Side-chain substitutions in a minibinder for a Streptomyces immunity protein

The target is an immunity protein 63 domain-containing protein from Streptomyces.

Target sequence: MNRRRRSPSDLGLELWDLVLDSSETGMPKETALDHMTDNQFQIAKVWDKDEMCPREQKCFLYVYGHYWISDDPRMSVLALNREIELLYRRAARLHRSAIAPLTETGHETPQLRVAHTALAGMIEAAAPLRRAGFSSEVAARDGAEAG

Starting binder: SEEEKEKKKLAKQIEATAQQVIGVLKEILEINDPDEKNDKLVEEVLDAINKAQLKIYAAYNKPQSVEKLESDLETLKEMLEDAKKLKKEVEAEQ

Backbone model:
């Protein structure tokens, strides 16, 4: 009865439908875990991101503790705001733990300087996305005057 | 219609209040040291920012009842007070 192995595509297609069925609120992880193991869930997510997102021209997103499938760029921006902040903080942590002690004690080498420059570039690139500028574009879209 | 006018007014109030919440929460992130064992706090703050942002999105882009919009506005007001209290607590730890 439970002898069939579930392929990544079987798992991924089921997960895709579960997330779509919860489109109003987003799908919590617990909903997926009613249907598959945690390991199977991770496999399904990878398959959906790799195969279904390009196939369906939709994004697979994590926003506010829930999973979403959406082609709305504003939903993608919400998910990216979170991910960019986490990347920034990881970069800052790497700078503090792996670069600053050496530069502060005069042990910076040419190769370390290259890594430092790359890391600083990533940090600088994140700055525009970390601002609240996206909220002004939402307000601008609500400017229709017919009333 | 009067109902549509009320929904537009509530959406503007939701957006304004949510932007205040987001602003306070972003200030907490700027105070918090990235290398400290406050990863849980950071994740909670980011989730709260996402919650506030999602309420703006819903108010403008999803069918919403007046009652739901009013409830969301009250939730955001509570989130704002909670965010201000959290900021004070974080500042006191500095």
């Amino acid at each position: 009865m439970n002898r069939r192995r579930r392929s990544p595509s079987d798992l991924g297609l089921e997960l895709w439908d579960l997330v779509l069925d919860s489109s109003e609120t987003g799908m919590p992880k617990e909903t997926a875990l009613d249907h598959m193991t945690d390991n199977q869930f991770q496999i399904a997510k990878v398959w959906d991101k790799d195969e279904m997102c390009p196939r369906e021209q939709k994004c697979f997103l994590y926003v506010y503790g829930h999973y979403w499938i959406s082609d709305d760029p504003r939903m993608s921006v919400l998910a990216l705001n979170r991910e960019i902040e986490l990347l920034y903080r990881r970069a800052a942590r790497l700078h503090r733990s792996a670069i600053a002690p050496l530069t502060e004690t005069g042990h910076e080498t040419p190769q370390l300087r290259v890594a430092h420059t790359a890391l600083a570039g990533m940090i600088e690139a994140a700055a525009p996305l970390r601002r609240a500028g996206f909220s002004s574009e939402v307000a601008a879209r609500d400017g229709a005057e017919a009333g | 219609s009067e109902e549509e006018k009320e929904k537009k007014k509530l959406a503007k109030q939701i957006e304004a209040t949510a932007q205040q919440v987001i602003g306070v929460l972003k200030e907490i992130l700027e105070i918090n040291d990235p290398d400290e064992k406050n990863d849980k706090l950071v994740e909670e703050v980011l989730d709260a920012i996402n919650k506030a942002q999602l309420k703006i999105y819903a108010a403008y882009n999803k069918p919403q009842s007046v009652e739901k919009l009013e409830s969301d506005l009250e939730t955001l007001k509570e989130m704002l007070e909670d965010a201000k209290k959290l900021k004070k607590e974080v500042e006191a730890e500095q």

All structures and binding effects described here are model predictions, not laboratory measurements.

The first trial is Tyr57Glu, in the binder's second helix. The tyrosine hydrogen-bonds to target Asp72 and rests against Arg74 and Met75. The modelled interaction gets weaker, and the start remains the working design. The variant cannot be placed reliably, but it probably suffers from losing the ring and bringing a negative charge near Asp72.

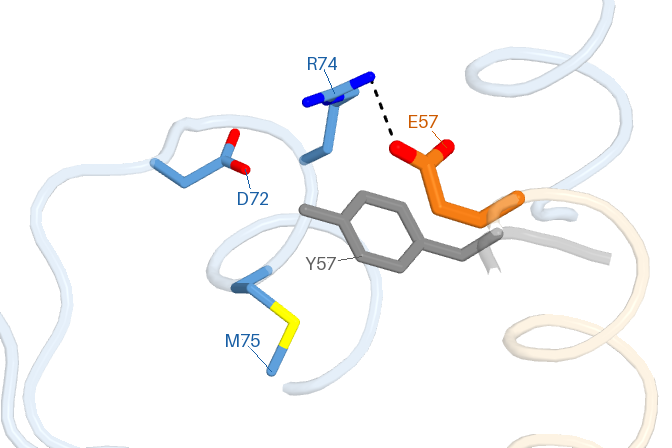
Tyr57Glu beside target Asp72, Arg74 and Met75, with the old side chain gray, the new one orange and target residues blue. Each close-up shows one of several predicted models, with close polar atoms joined by dashes; a bond that most other predictions lack is treated as absent in the text.

Next comes Asp35Asn + Leu46Trp + Asp47Trp. Binder loop residue Asp35 pairs with target Arg96. On the second helix, Leu46 touches target Arg82, Glu85 and Leu86, while Asp47 forms a salt bridge to that same Arg82. This variant is predicted to bind worse. No dependable complex emerges; crowding by two tryptophans and lost charge pairing are both plausible causes.

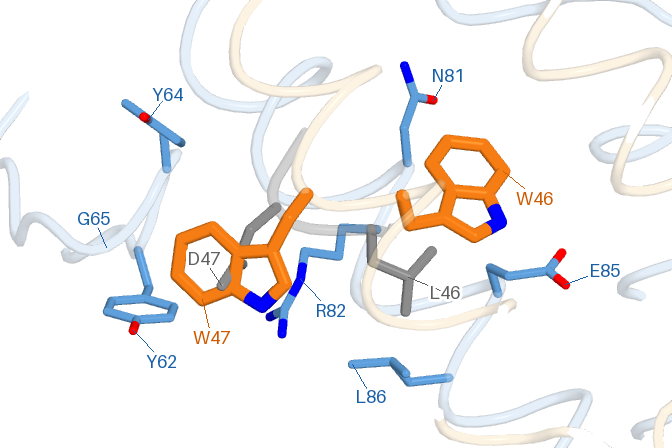
Leu46Trp + Asp47Trp near target Tyr64, Arg82, Glu85 and Leu86.

Pro34Asp + Asp35Asn alters the binder loop, where the proline lies against target Arg89 and Ala92 and the aspartate pairs with Arg96. Predicted binding hardly changes, so neither is kept. The new Asp34 forms salt bridges to target Arg89 and Arg96, perhaps making up for the one Asn35 cannot form.

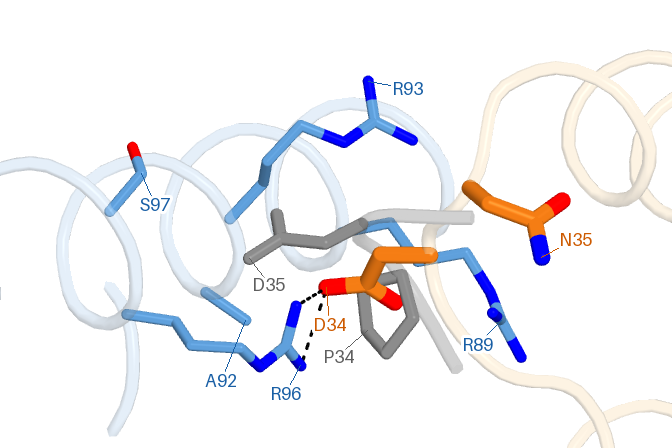
Pro34Asp + Asp35Asn with target Arg89, Ala92, Arg93 and Arg96.

Leu54Arg replaces a second-helix leucine nestled against target Tyr64 and Met75. The modelled interaction gets much weaker. There is no trustworthy bound structure, but this hydrophobic patch probably offers little to compensate for burying a long, charged side chain.

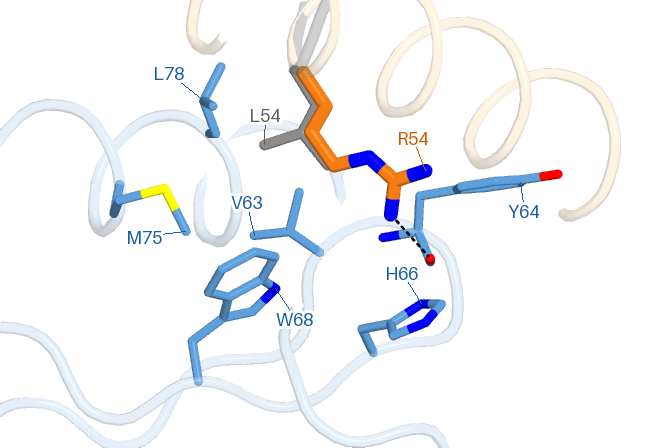
Leu54Arg among target Val63, Tyr64, Trp68, Met75 and Leu78.

In Leu46Arg + Asn61Tyr, also on the second helix, the outgoing leucine touches target Arg82, Glu85 and Leu86, and the asparagine hydrogen-bonds to target Arg74. The variant is predicted to bind far worse and has no reliable placement. An arginine could repel target Arg82 and disrupt packing against Leu86, though the tyrosine may share the blame.

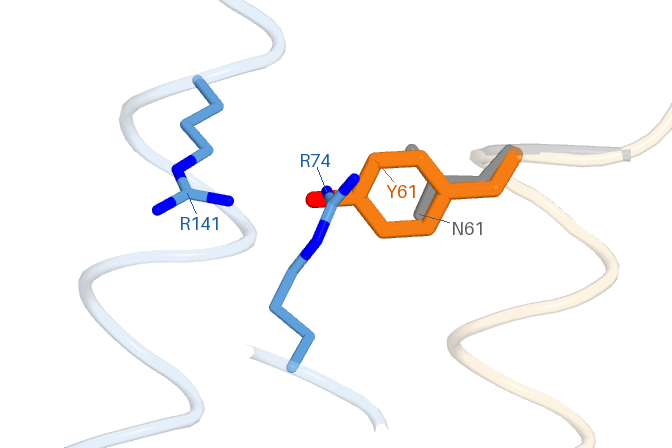
Asn61Tyr, overlaid on the earlier design's pose, beside target Arg74 and Arg141.

Glu15Tyr + Gln19Glu moves to the binder's first helix, where Glu15 has no consistent partner and Gln19 only grazes target Ser135. The modelled interaction gets stronger, and this becomes the working design. Both new side chains meet target Ser136, and the tyrosine also reaches Ala140, while binder Ile56 picks up target Ala139. Broader coverage of this target loop probably helps, but neither substitution can be credited alone.

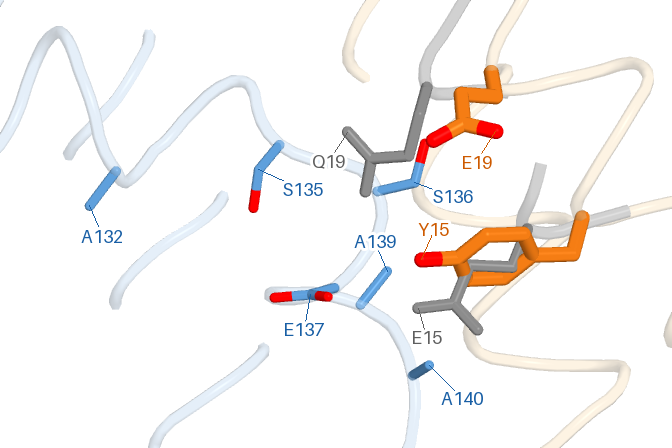
Glu15Tyr + Gln19Glu facing target Ser135, Ser136, Ala139 and Ala140.

Asp35Tyr changes a binder loop residue that now only brushes target Arg93 and Arg96. Predicted binding stays about level, and the aspartate remains. The tyrosine lies against target Ala92 and Arg96, but binder Pro34 loses its own contact with that alanine, suggesting an even trade.

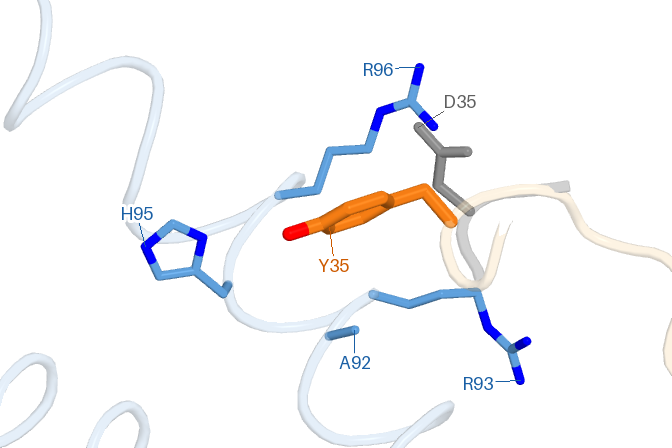
Asp35Tyr alongside target Ala92, Arg93 and Arg96.

Leu29Trp enlarges a first-helix residue whose backbone hydrogen-bonds to target Arg89. The result is predicted to bind worse. Although the tryptophan touches target Glu85 and Arg89, the arginine loses its backbone hydrogen bonds from binder positions 29 and 32 and its contact with binder Pro34. The large ring may unsettle the neighboring loop.

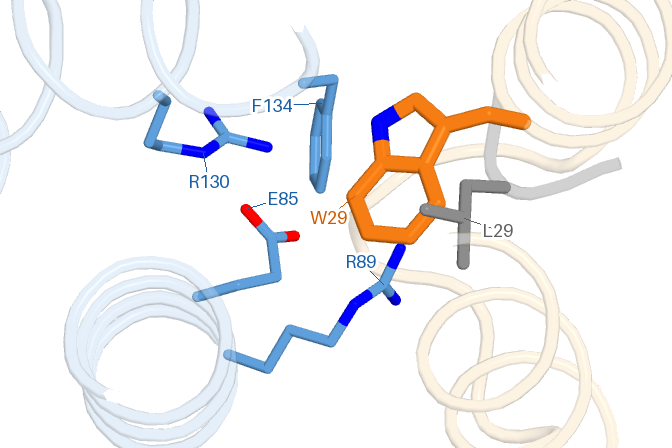
Leu29Trp with target Glu85, Arg89, Arg130 and Phe134.

Glu19His + Leu29Asp + Leu54Phe spans three sites. The glutamate touches target Ser136, and the first leucine's backbone bonds to target Arg89. Binder Leu54 now sits among target Val63, Tyr64, Trp68, Met75 and Leu78. The modelled interaction gets far weaker, with no credible bound arrangement. Phenylalanine may fit that pocket poorly, but its effect cannot be separated from the other two.

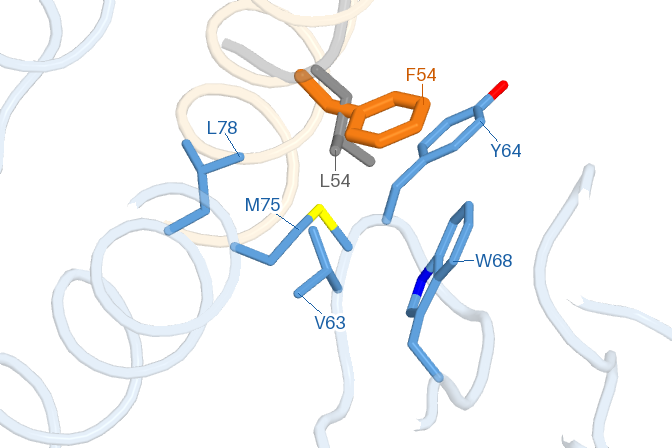
Leu54Phe surrounded by target Val63, Tyr64, Trp68, Met75 and Leu78.

Ile56Leu reshapes a second-helix side chain that touches target Ser136, Ala139 and Ala140. It is predicted to bind about as well and is not carried forward. Leucine meets target Ser135 and Val138 instead, so this loop seems to accept more than one aliphatic shape.

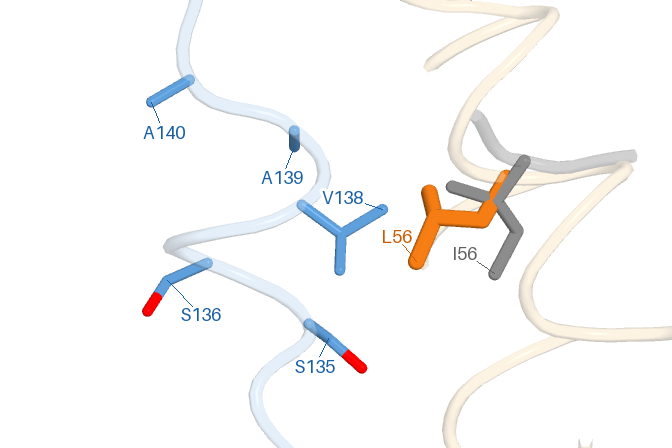
Ile56Leu against target Ser135, Ser136, Val138, Ala139 and Ala140.

Asn32Leu swaps a binder loop residue that holds target Arg89 through its backbone. Here the modelled interaction gets stronger, and the leucine joins the working design. The backbone bond persists. Farther away, binder Asn50 gains a hydrogen bond to the backbone of target Tyr64, and binder Ile56 reaches target Val138. The local contacts do not explain the gain.

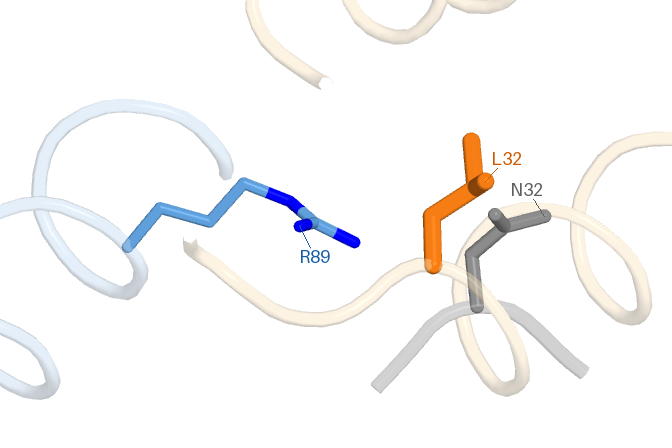
Asn32Leu next to target Arg89.

Asp35Leu + Gln53Phe replaces a loop aspartate that skims target Arg93 and a second-helix glutamine resting on target Leu78. This combination is predicted to bind worse. Yet the leucine meets target Ala92 and Arg96, and the phenylalanine keeps Leu78 while adding target Phe134, Ser135 and Ser136. Binder Tyr15 loses its hydrogen bond to the backbone of target Ser136, so the added bulk may disturb how that loop sits.

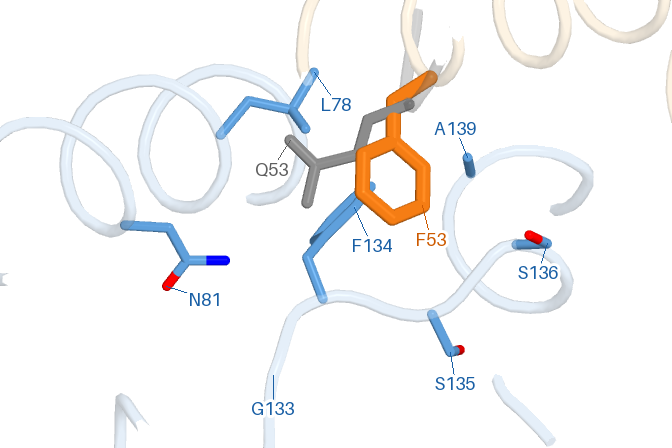
Gln53Phe near target Leu78, Phe134, Ser135 and Ser136.

The next trial is Leu29Ile + Glu30Arg + Tyr60Arg. On the first helix, the leucine contacts target Glu85 and Arg89, and the glutamate just reaches Arg130. On the second, the tyrosine touches target Ala139 and bonds through its backbone to Arg141. The modelled interaction gets weaker. Binder Ile29 lacks the backbone bond to target Arg89, and binder Arg60 shifts to target Ala140. Two extra positive charges may also be unwelcome on this arginine-rich surface.

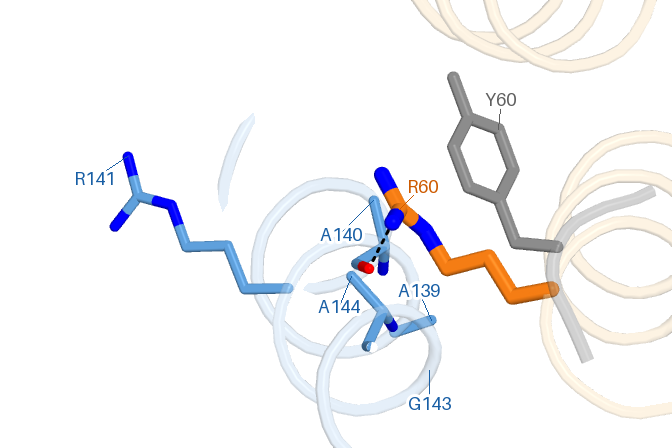
Tyr60Arg beside target Ala139, Ala140 and Arg141.

Tyr15Glu + Asn50Gln + Ile56Val restores the starting residue at binder position 15 and alters two on the second helix. The tyrosine touches target Ser135, Ser136 and Ala139, and the isoleucine Val138 and Ala139. The asparagine lies against target Val63 and Tyr64, hydrogen-bonding to the backbones of Tyr64 and Leu78. The variant is predicted to bind better and becomes the working design.

Glutamine keeps those bonds and also reaches target Arg82, while valine meets target Ser136, Ala139 and Ala140. Binder Glu15 bonds through its backbone to target Ser136, and binder Ile22 settles against target residues 134 to 136, although binder Lys26 loses hydrogen bonds. The longer amide and a closer fit to the loop could each contribute.

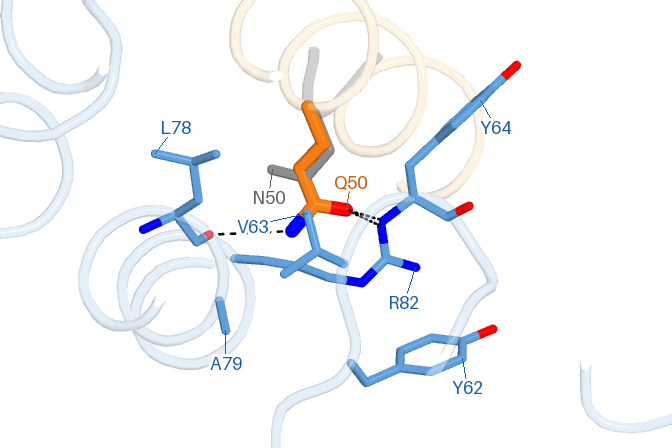
Asn50Gln among target Val63, Tyr64, Leu78 and Arg82.

Tyr60Phe removes the hydroxyl from a binder ring now touching target Ala140 and Glu145. The modelled interaction is essentially unchanged, so tyrosine stays. Phenylalanine retains only the alanine contact, suggesting that the hydroxyl adds little.

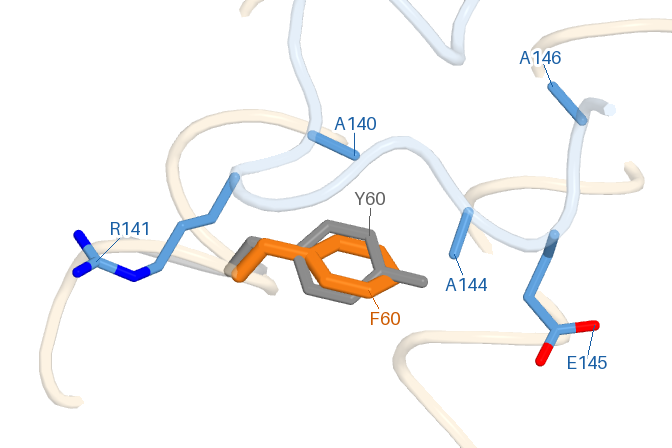
Tyr60Phe with target Ala140, Arg141 and Glu145.

Asp33Pro replaces a binder loop aspartate that forms a salt bridge with target Arg96. Predicted binding is much the same, and the working design stands. The proline's backbone accepts a hydrogen bond from target Arg89, which may offset the lost charge pair.

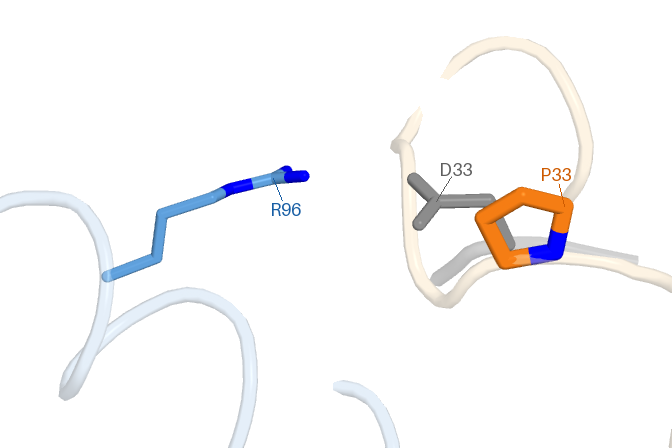
Asp33Pro near target Arg96.

The best design overall carries Gln19Glu + Asn32Leu + Asn50Gln + Ile56Val and is predicted to bind far better than the start.

Final binder: SEEEKEKKKLAKQIEATAEQVIGVLKEILEILDPDEKNDKLVEEVLDAIQKAQLKVYAAYNKPQSVEKLESDLETLKEMLEDAKKLKKEVEAEQ

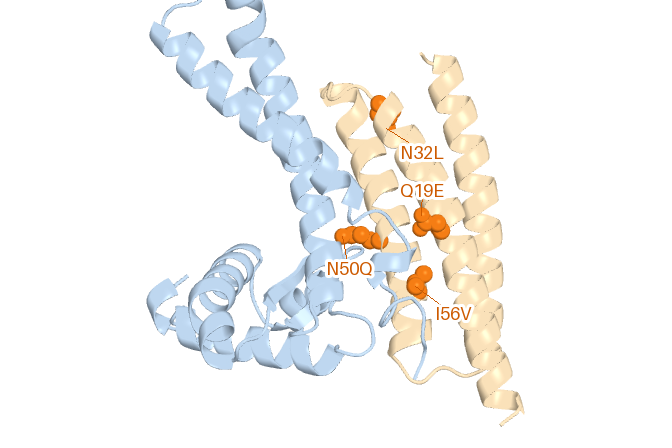
The final complex, with the target pale blue, the binder pale orange and side chains that differ from the start as orange spheres.

The predictions favor a binder anchored by its second helix: Leu54 in the hydrophobic pocket around target Tyr64 and Met75, Tyr57 beside target Asp72, and probably Leu46 against target Leu86. An amide at binder position 50 bonds to the target backbone, while the binder's acidic Asp39, Glu43 and Asp47 pair with target Arg93 and Arg82.

Around that core, the best model covers the target loop from Phe134 to Ala140 with binder Glu19, Ile22, a modest aliphatic residue at 56 and an aromatic ring at 60. Leucine is favored at binder positions 29 and 32, whose backbones hold target Arg89, whereas positions 33 to 35 are more forgiving. The predictions argue against arginine at binder position 54, glutamate at 57 and tryptophan at 29. Less certainly, because these were tested only in combinations, they also discourage bulk or positive charge at 46 and an aromatic ring at 53 or 54.